# Shaping a minibinder for a YcgL domain protein

The target is the YcgL domain-containing protein AN394_02544 from Gammaproteobacteria, and the sequence used here may be one domain of it. Its binding site combines a helical patch, a largely hydrophobic strand and a proline-rich loop, with charged side chains nearby.

Target sequence: MLTAVYKSIKKADTYLFVEKRDDFSRVPEPLLETFGQPKYVMMINLASREKLGVADLDAVKQALIDQGFYLQLPPPEENLLTQFKKDKGVESD

The starting design is an 88-residue minibinder: SERRRVLRRLRRALARYMRRLGYPGLAPIASNFFGAAEVNPDYSDAQLANIVDFFFDFLIKASKDPAERRELRRLKRYFSRWLRRRAQ

The predicted pose of the binder on its target:
């Protein structure tokens, strides 16, 4: 399951996952307006990442199946960037 | 405690409006987030206020009823200010 990840410019540490890059058609318009302009971060393959323990992988997969997007709210502050970089060592910002 | 009581009222209000406006799938996301934040001190009250603003801004944009939008703005101000005062 290829999934596109976007970061909110307006809302700190808030991410939006969608099924296809640049396809926000299944995201409620008021939610997308509140989220702000999405900043592309990366593509990930959820199907091949059984071992990714940073996020609740099953919840992300289920939300993408059920509603076509997943909204990730900020975790406790100290873990965000370190966890994200560690899990994505191939691509860093 | 007062904080626990305020956060429970916040969760109930968000869930009510999310269901009323046709977004029942978002109600558990908000409820679970604030439930976890209630018991985890690593979530600052400033972070919580920002998430309150996010959800109410979404609900205000989703509402087509002027009276409902006024009430949502009132609730946003109440919960957001309450949390931000504690963060200072």
């Amino acid at each position: 399951m290829l999934t596109a990840v976007y970061k909110s410019i307006k809302k700190a540490d808030t991410y939006l996952f969608v099924e296809k890059r640049d396809d926000f058609s299944r995201v409620p318009e008021p939610l997308l307006e509140t989220f702000g302009q999405p900043k592309y971060v990366m593509m990930i393959n959820l199907a091949s990442r059984e071992k990714l323990g940073v996020a609740d992988l099953d919840a992300v997969k289920q939300a993408l199946i059920d509603q076509g997007f997943y909204l990730q709210l900020p975790p406790p502050e100290e873990n965000l960037l370190t966890q994200f970089k560690k899990d994505k060592g191939v691509e860093s910002d | 405690s007062e904080r626990r009581r305020v956060l429970r009222r916040l969760r109930r209000a968000l869930a009510r409006y999310m269901r009323r406006l046709g977004y029942p799938g978002l109600a558990p996301i908000a409820s679970n987030f604030f439930g976890a934040a209630e018991v985890n001190p690593d979530y600052s009250d400033a972070q919580l206020a920002n998430i309150v603003d996010f959800f109410f801004d979404f609900l205000i944009k989703a509402s087509k009823d002027p009276a409902e939008r006024r009430e949502l703005r009132r609730l946003k101000r109440y919960f957001s200010r309450w949390l931000r005062r504690r963060a200072q």

All the structures and binding outcomes that follow are computed predictions, not measurements.

The binder's second helix lies against target F69 and L73. The loop after it meets the target's proline run, P74 to P76, and the third helix stretches from there to the helical patch at target P30, L31 and T34. Each variant is built on the current lead, the best design so far, and judged against it. Mutations always refer to the binder.

## The helical patch and the proline run

In the starting design, binder N40 grazes target P76, Y43 rests on target P75 and P76, and F58 covers target P30, L31 and T34. What is your verdict on N40->D + Y43->F + F58->N: a help, a hindrance, or neither?

A large hindrance, by prediction, and no reliable bound arrangement emerges. Replacing the ring on the helical patch with a small polar amide is a plausible cause, but the three mutations cannot be separated.

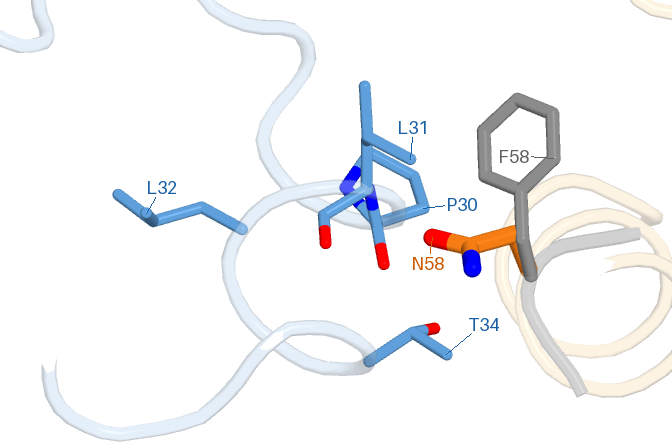
F58->N, with the variant laid onto the earlier design's pose, shows the old side chain in gray, the new one in orange and target P30, L31, L32 and T34 in blue. These views use one predicted model apiece and draw its polar contacts as dashes; the text follows the consensus of the predictions, so the two can differ.

Binder F33, in the second helix, leans on target L73. In which direction does F33->Y shift affinity?

Upward, the prediction says, and this variant becomes the current lead. Y33 keeps the contact with target L73 and adds a hydrogen bond to the backbone of target P74. Proline has no backbone NH, but its carbonyl can accept a hydrogen bond, so the hydroxyl probably adds an anchor without sacrificing the ring's packing.

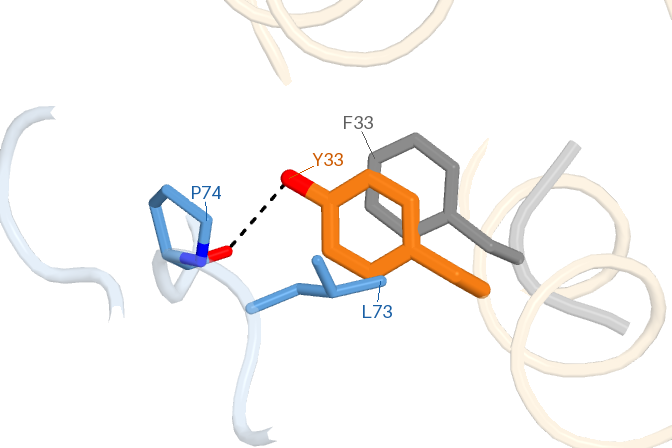
F33->Y is shown beside target L73 and P74.

## Along the binder's second helix

Binder G25 only skims target Q67. Would G25->Q be a step forward or backward?

Backward, as predicted binding worsens. Q25 settles against target Q67, but binder Y33 moves its hydrogen bond from target P74 to L73, and binder L26 and I51 lose contact with target L31 and P74, respectively. A side chain here may nudge the helix out of position.

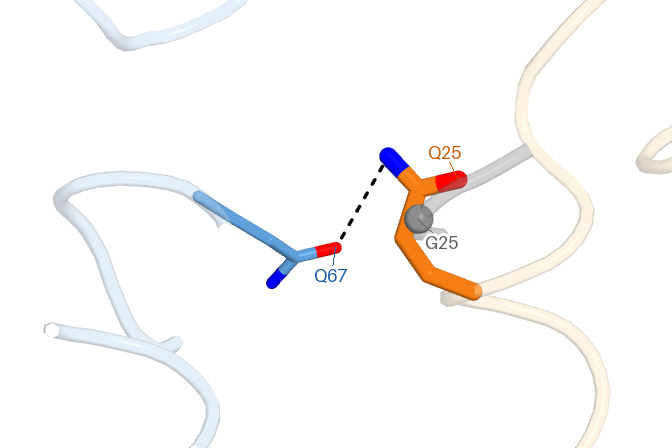
G25->Q is shown beside target Q67.

Binder L26 nestles against target L31 and F69. Would the L26->M variant outcompete the current lead?

No, it is expected to lose. M26 reaches the same partners, yet binder Y33 again switches its hydrogen bond to target L73, and binder I51 leaves target P74. Since methionine is also hydrophobic, the cost may lie in how the rest of the binder sits.

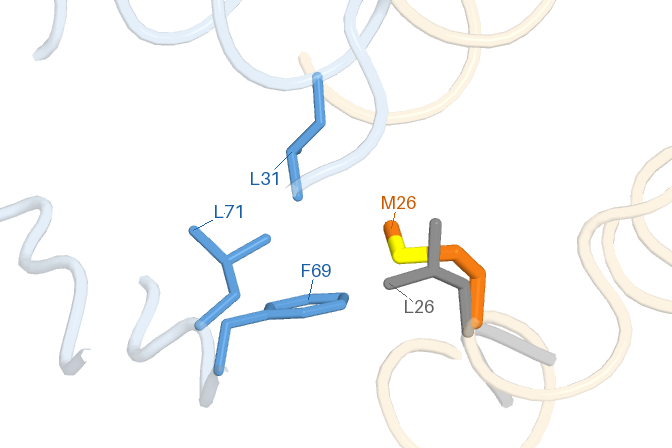
L26->M is shown among target L31, F69 and L71.

Binder G25 lies at the edge of target Q67, while Y33 holds target L73 and the P74 backbone. Is G25->A + Y33->L a help, a hindrance, or neither?

A severe hindrance to predicted binding. A25 still hardly reaches target Q67, and L33 makes only glancing contact with target L73, without the hydrogen bond. A salt bridge gained between binder D57 and target K11 does not compensate. Leucine's shorter reach and missing hydroxyl are likely factors, though alanine may contribute.

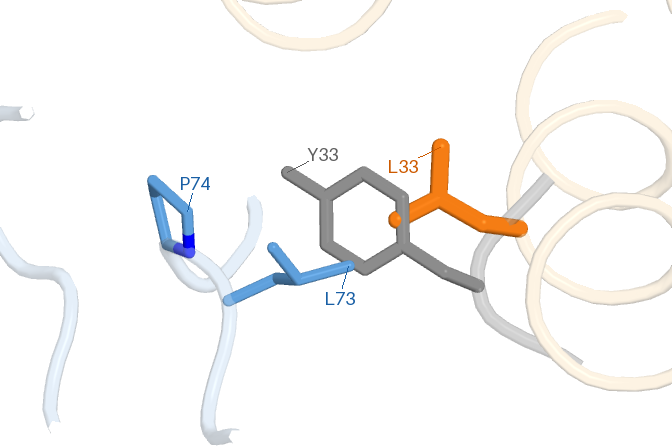
Y33->L is shown beside target L73 and P74.

Binder Q47 hydrogen bonds to the backbone of target P75, next to where Y33 bonds to target P74, while G25 sits near target Q67. Which way does G25->Q + Y33->F + Q47->F move affinity?

Sharply downward in the prediction, with no dependable placement of the binder. Neither phenylalanine side chain can donate a hydrogen bond, so both anchors on the proline run are presumably lost. G25->Q is also unfavorable by itself.

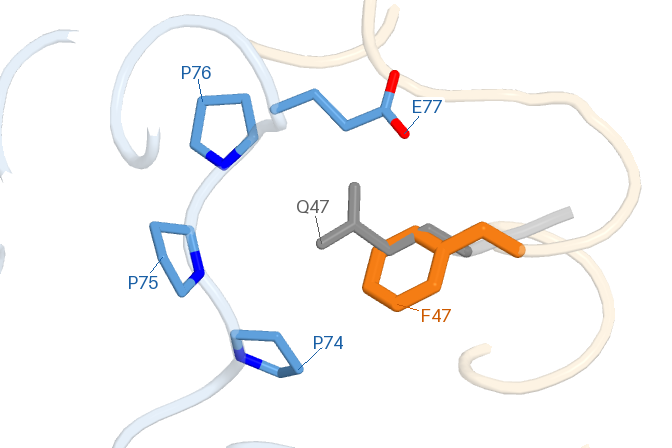
Q47->F is shown with target P74, P75, P76 and E77.

## The hydrophobic center and its rim

Binder F54, in the third helix, sits among target K11, L31, T34, F35 and L71. Would F54->H take the binder forward or backward?

Far backward, by prediction, and the complex has no trustworthy pose. Histidine keeps a ring but is smaller and more polar, which probably suits this mostly greasy hollow poorly.

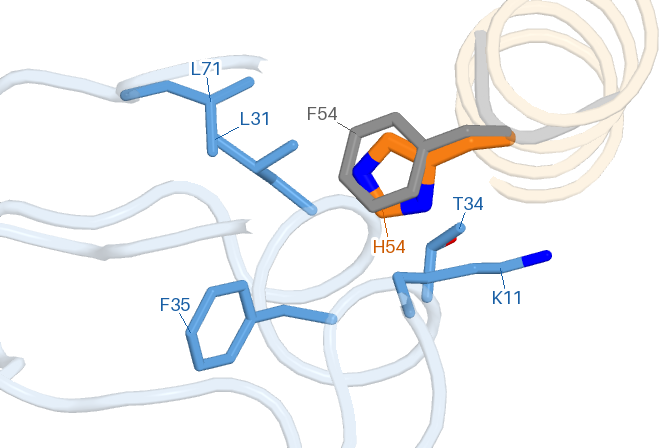
F54->H, with the variant laid onto the earlier design's pose, is shown among target K11, L31, T34, F35 and L71.

Binder L26 touches target L31 and F69, and I51 lies against target L73 and P74. Would L26->M + I51->V outcompete the current lead?

Yes, it is predicted to, and both mutations are carried forward. M26 contacts target L31, and V51 keeps both of isoleucine's partners. Binder Y23 gains target P30, binder D57 pairs with target K11, and binder K61 takes over from F58 against target T34. Because L26->M alone loses, valine appears to make the difference, at least alongside methionine. Its smaller size may let the helix settle more comfortably.

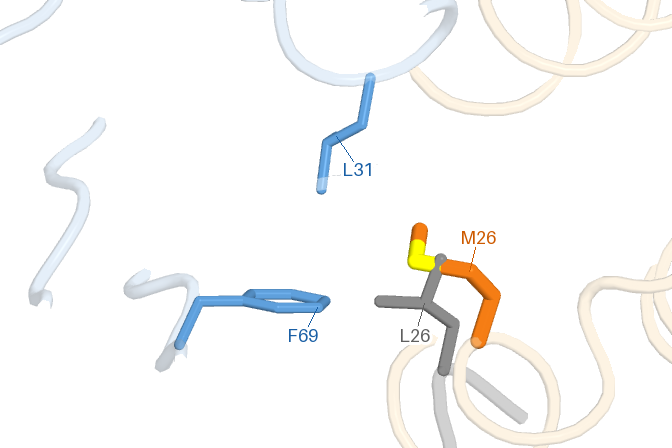
L26->M is shown beside target L31 and F69.

Binder N40 brushes target P76, F55 presses on target L73, and K61 lies across target P30, E33 and T34. How would you judge N40->A + F55->I + K61->R: help, hindrance, or neither?

A major hindrance, as modelled. A40 has no lasting contact, I55 still meets target L73, and binder Y33 shifts its hydrogen bond from target P74 to L73. R61 adds a hydrogen bond to target T34 but comes close to the positive target K10. Charge repulsion and the loss of the ring at binder position 55 could both matter.

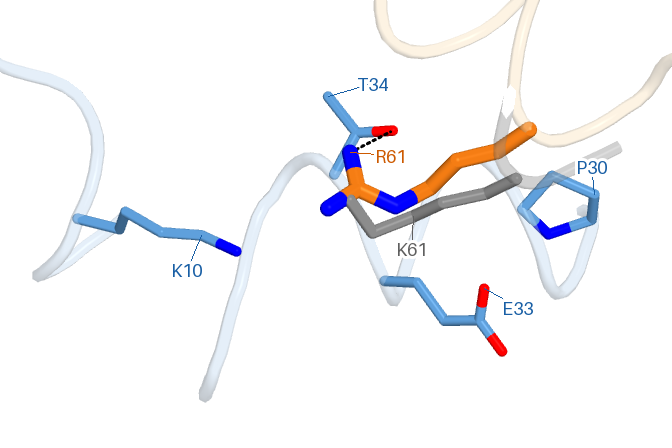
K61->R is shown with target K10, P30, E33 and T34.

Binder Y23 covers target P28 and P30, Y33 grips target L73 and P74, and D42 shares a backbone hydrogen bond with target E77. Where does Y23->F + Y33->Q + D42->K send affinity?

Predicted affinity drops steeply. F23 keeps only target P28, Q33 touches and hydrogen bonds to target L73, and K42 finds no steady partner. Binder Q47 and V51 also let go of the proline run, suggesting that the combination loosens this whole end of the interface.

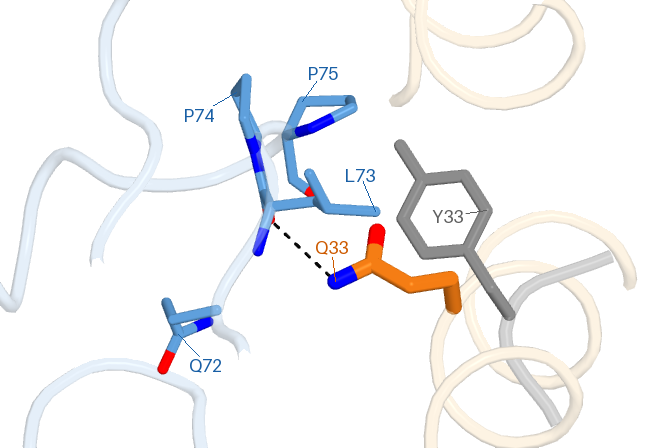
Y33->Q is shown with target Q72, L73, P74 and P75.

Binder S44 hydrogen bonds to target E77, Y33 holds target L73 and P74, and F58 rests on target P30 and L31. Is Y33->Q + S44->T + F58->V a step forward or backward?

A long step backward in predicted binding. V58 still reaches the helical patch, but Q33 retains only target L73 and T44 has no stable contact. Binder D42 loses its bond to target E77 as well. A weaker hold on the target's loop is a likely reason, though no single mutation can be blamed.

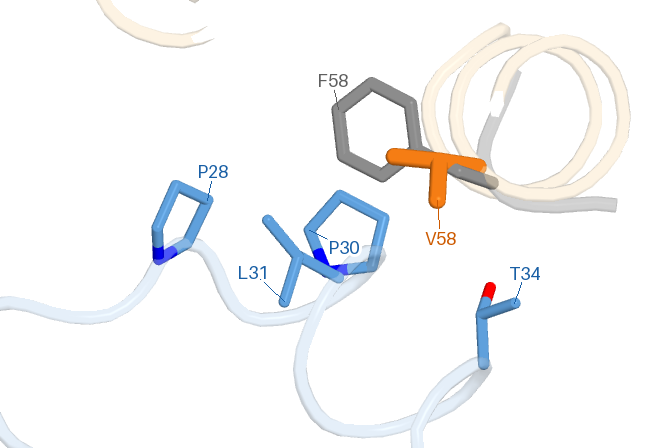
F58->V is shown with target P28, P30, L31 and T34.

Binder M26 and F54 both touch target L31, and F54 also meets target K11, T34 and L71. Could M26->N + F54->S beat the current lead to the target?

No, it is predicted to lose badly, without any convincing bound position. Two hydrophobic side chains become small polar ones, which probably leaves the surface around target L31 poorly covered.

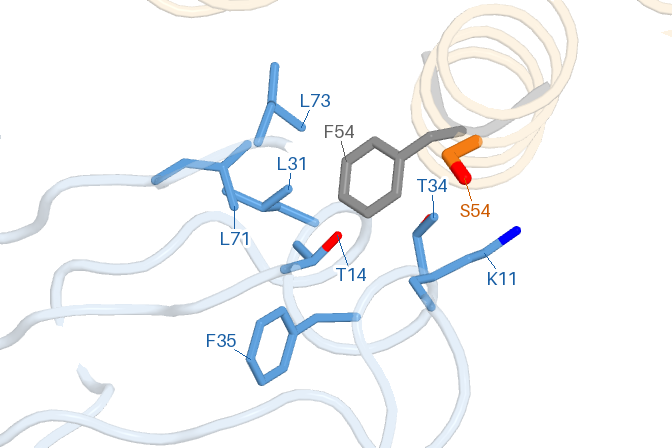
F54->S, with the variant laid onto the earlier design's pose, is shown among target residues including K11, L31, T34 and L71.

Binder G25 skirts target Q67, F54 fills the hollow between target K11, L31, T34 and L71, and D57 forms a salt bridge with target K11. Does G25->D + F54->V + D57->N help, hinder, or do neither?

It greatly hinders predicted binding. D25 meets target Q67, but V54 reaches only target K11, and neutral N57 loses the salt bridge. An underfilled hollow and a missing charge pair may add to the cost of replacing glycine.

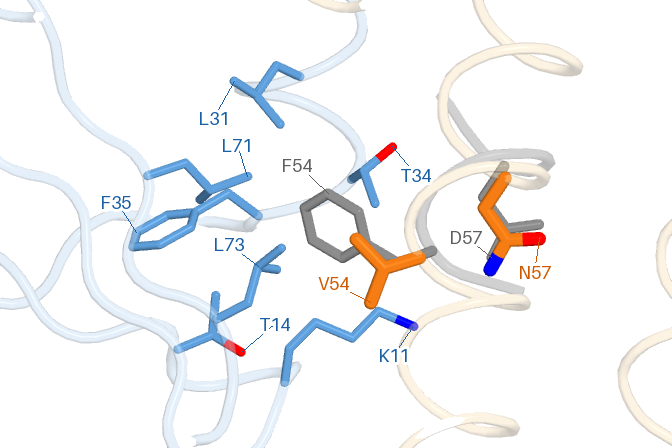
F54->V + D57->N is shown among target residues including K11, L31, T34 and L71.

## Across the target's loop, helix and strand

Binder Q47 lies on target P74 and hydrogen bonds to the backbone of target P75. In which direction does Q47->A shift affinity?

Downward, according to the prediction. A47 makes no persistent contact, and the other contacts are unchanged. This single mutation suggests that glutamine's reach and amide group are useful beside the proline run.

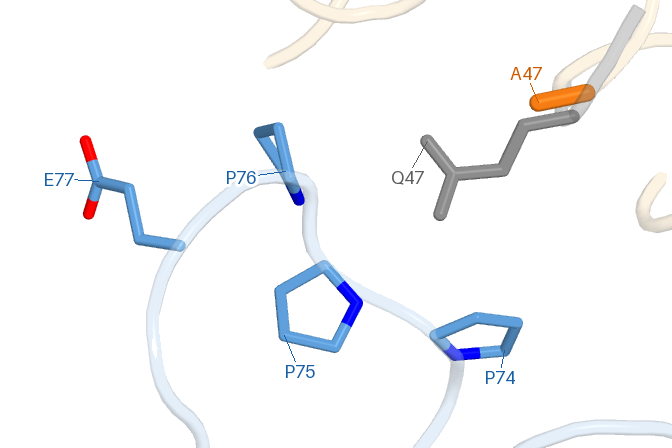
Q47->A is shown with target P74, P75, P76 and E77.

Binder F58 sits on target P30 and L31. Would F58->Y be an advance or a setback?

A setback, as modelled binding worsens. Y58 keeps both partners and adds packing and a backbone hydrogen bond with target T34, while binder Y23 loses target P30. These contacts do not clearly explain the result, although a hydroxyl may be awkward to accommodate on this patch.

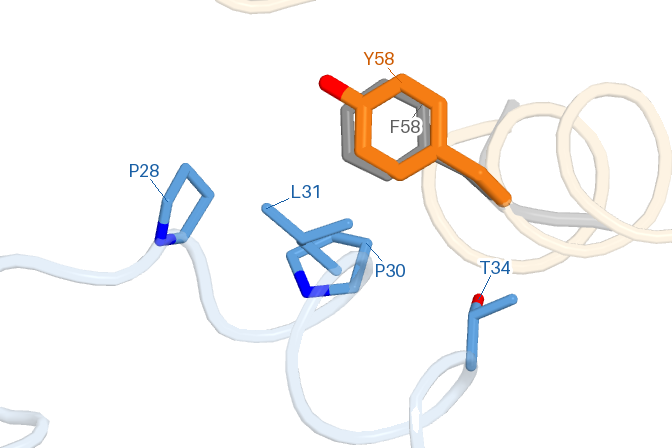
F58->Y is shown with target P28, P30, L31 and T34.

Binder S44 hydrogen bonds to target E77, and D57 pairs with target K11. Would S44->Y + D57->Y outcompete the current lead?

No, it is expected to fall far behind. Y44 merely leans on target E77, Y57 scarcely reaches target K11 and T34, and binder D42 loses its backbone bond. New contacts appear elsewhere, but the bulky rings seem to be poor substitutes for polar links to charged partners.

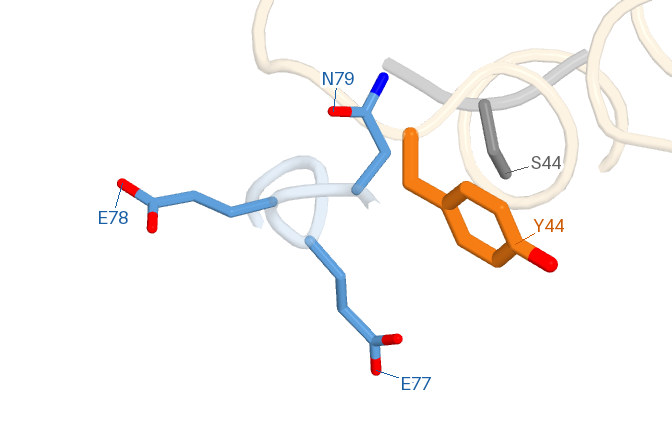
S44->Y is shown beside target E77, E78 and N79.

Binder I29 only grazes target Q67, F69, L71 and L73, D42 bonds through its backbone to target E77, and F54 contacts target K11, L31, T34 and L71. What is your verdict on I29->Y + D42->A + F54->L?

A help, by prediction, and this variant becomes the current lead. Y29 lies against target Y70 and L71 and hydrogen bonds to target Q67 and the L71 backbone. The backbone of binder G25 also bonds to target Q67. A42 keeps the link to target E77, which needs no side chain, and L54 touches target K11 and L73. Tyrosine's hold on the strand plausibly drives the gain, with leucine large and greasy enough to be tolerated, but no variant isolates either.

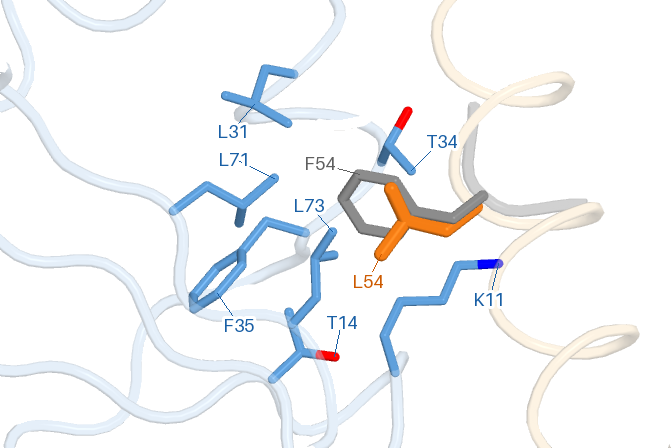
F54->L is shown among target residues including K11, L31, L71 and L73.

Binder Y29 now engages target Q67, Y70 and L71, Y43 rests on target P76, and V51 meets target L73 and P74. Which way does Y29->P + Y43->F + V51->I move affinity?

Downward, as computed, so the current lead stays. F43 and I51 keep their predecessors' partners, but P29 only brushes target L73, and binder G25 loses its bond to target Q67. Proline cannot replace tyrosine's hydrogen bonds and may distort the helix, while restoring isoleucine could also carry a cost.

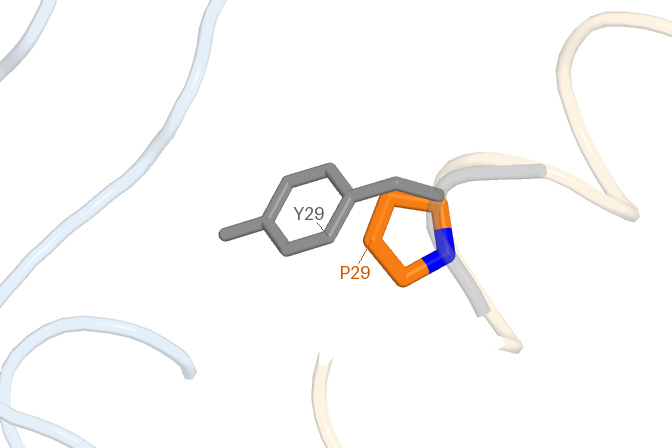
Y29->P is shown with the old binder laid onto the new pose and no target residue close enough to be drawn.

## The interface as a whole

The best design carries L26->M + I29->Y + F33->Y + D42->A + I51->V + F54->L and is predicted to bind far better than the start, with a confidently modelled interface.

Its sequence is: SERRRVLRRLRRALARYMRRLGYPGMAPYASNYFGAAEVNPAYSDAQLANVVDLFFDFLIKASKDPAERRELRRLKRYFSRWLRRRAQ

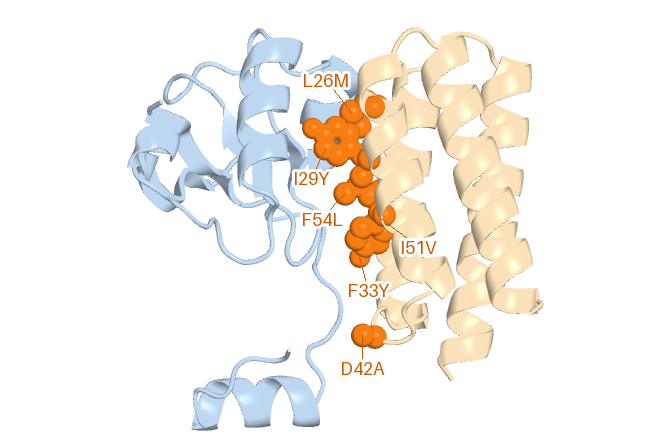
The whole final complex shows the target in pale blue and the binder in pale orange, with side chains that differ from the start as orange spheres.

Along the target's strand and proline run, the predictions favor side chains that both pack and hydrogen bond to backbone: binder Y33 at target P74, Q47 at target P75 and, with less direct evidence, Y29 at target L71. They favor hydrophobic residues through the center, with V51 alongside M26, leucine or phenylalanine at binder position 54, and phenylalanine at 55 and 58. At the rim, the best design keeps binder S44 beside target E77 and D57 beside target K11, although these, like F55, are only ever changed in combination.

The predictions disfavor replacing binder G25, putting small or polar residues at 54, adding a hydroxyl at 58, or giving up the hydrogen bonds at 33 and 47. Extra contacts alone are not enough, and the favored designs keep their hold on the proline run while covering the helical patch.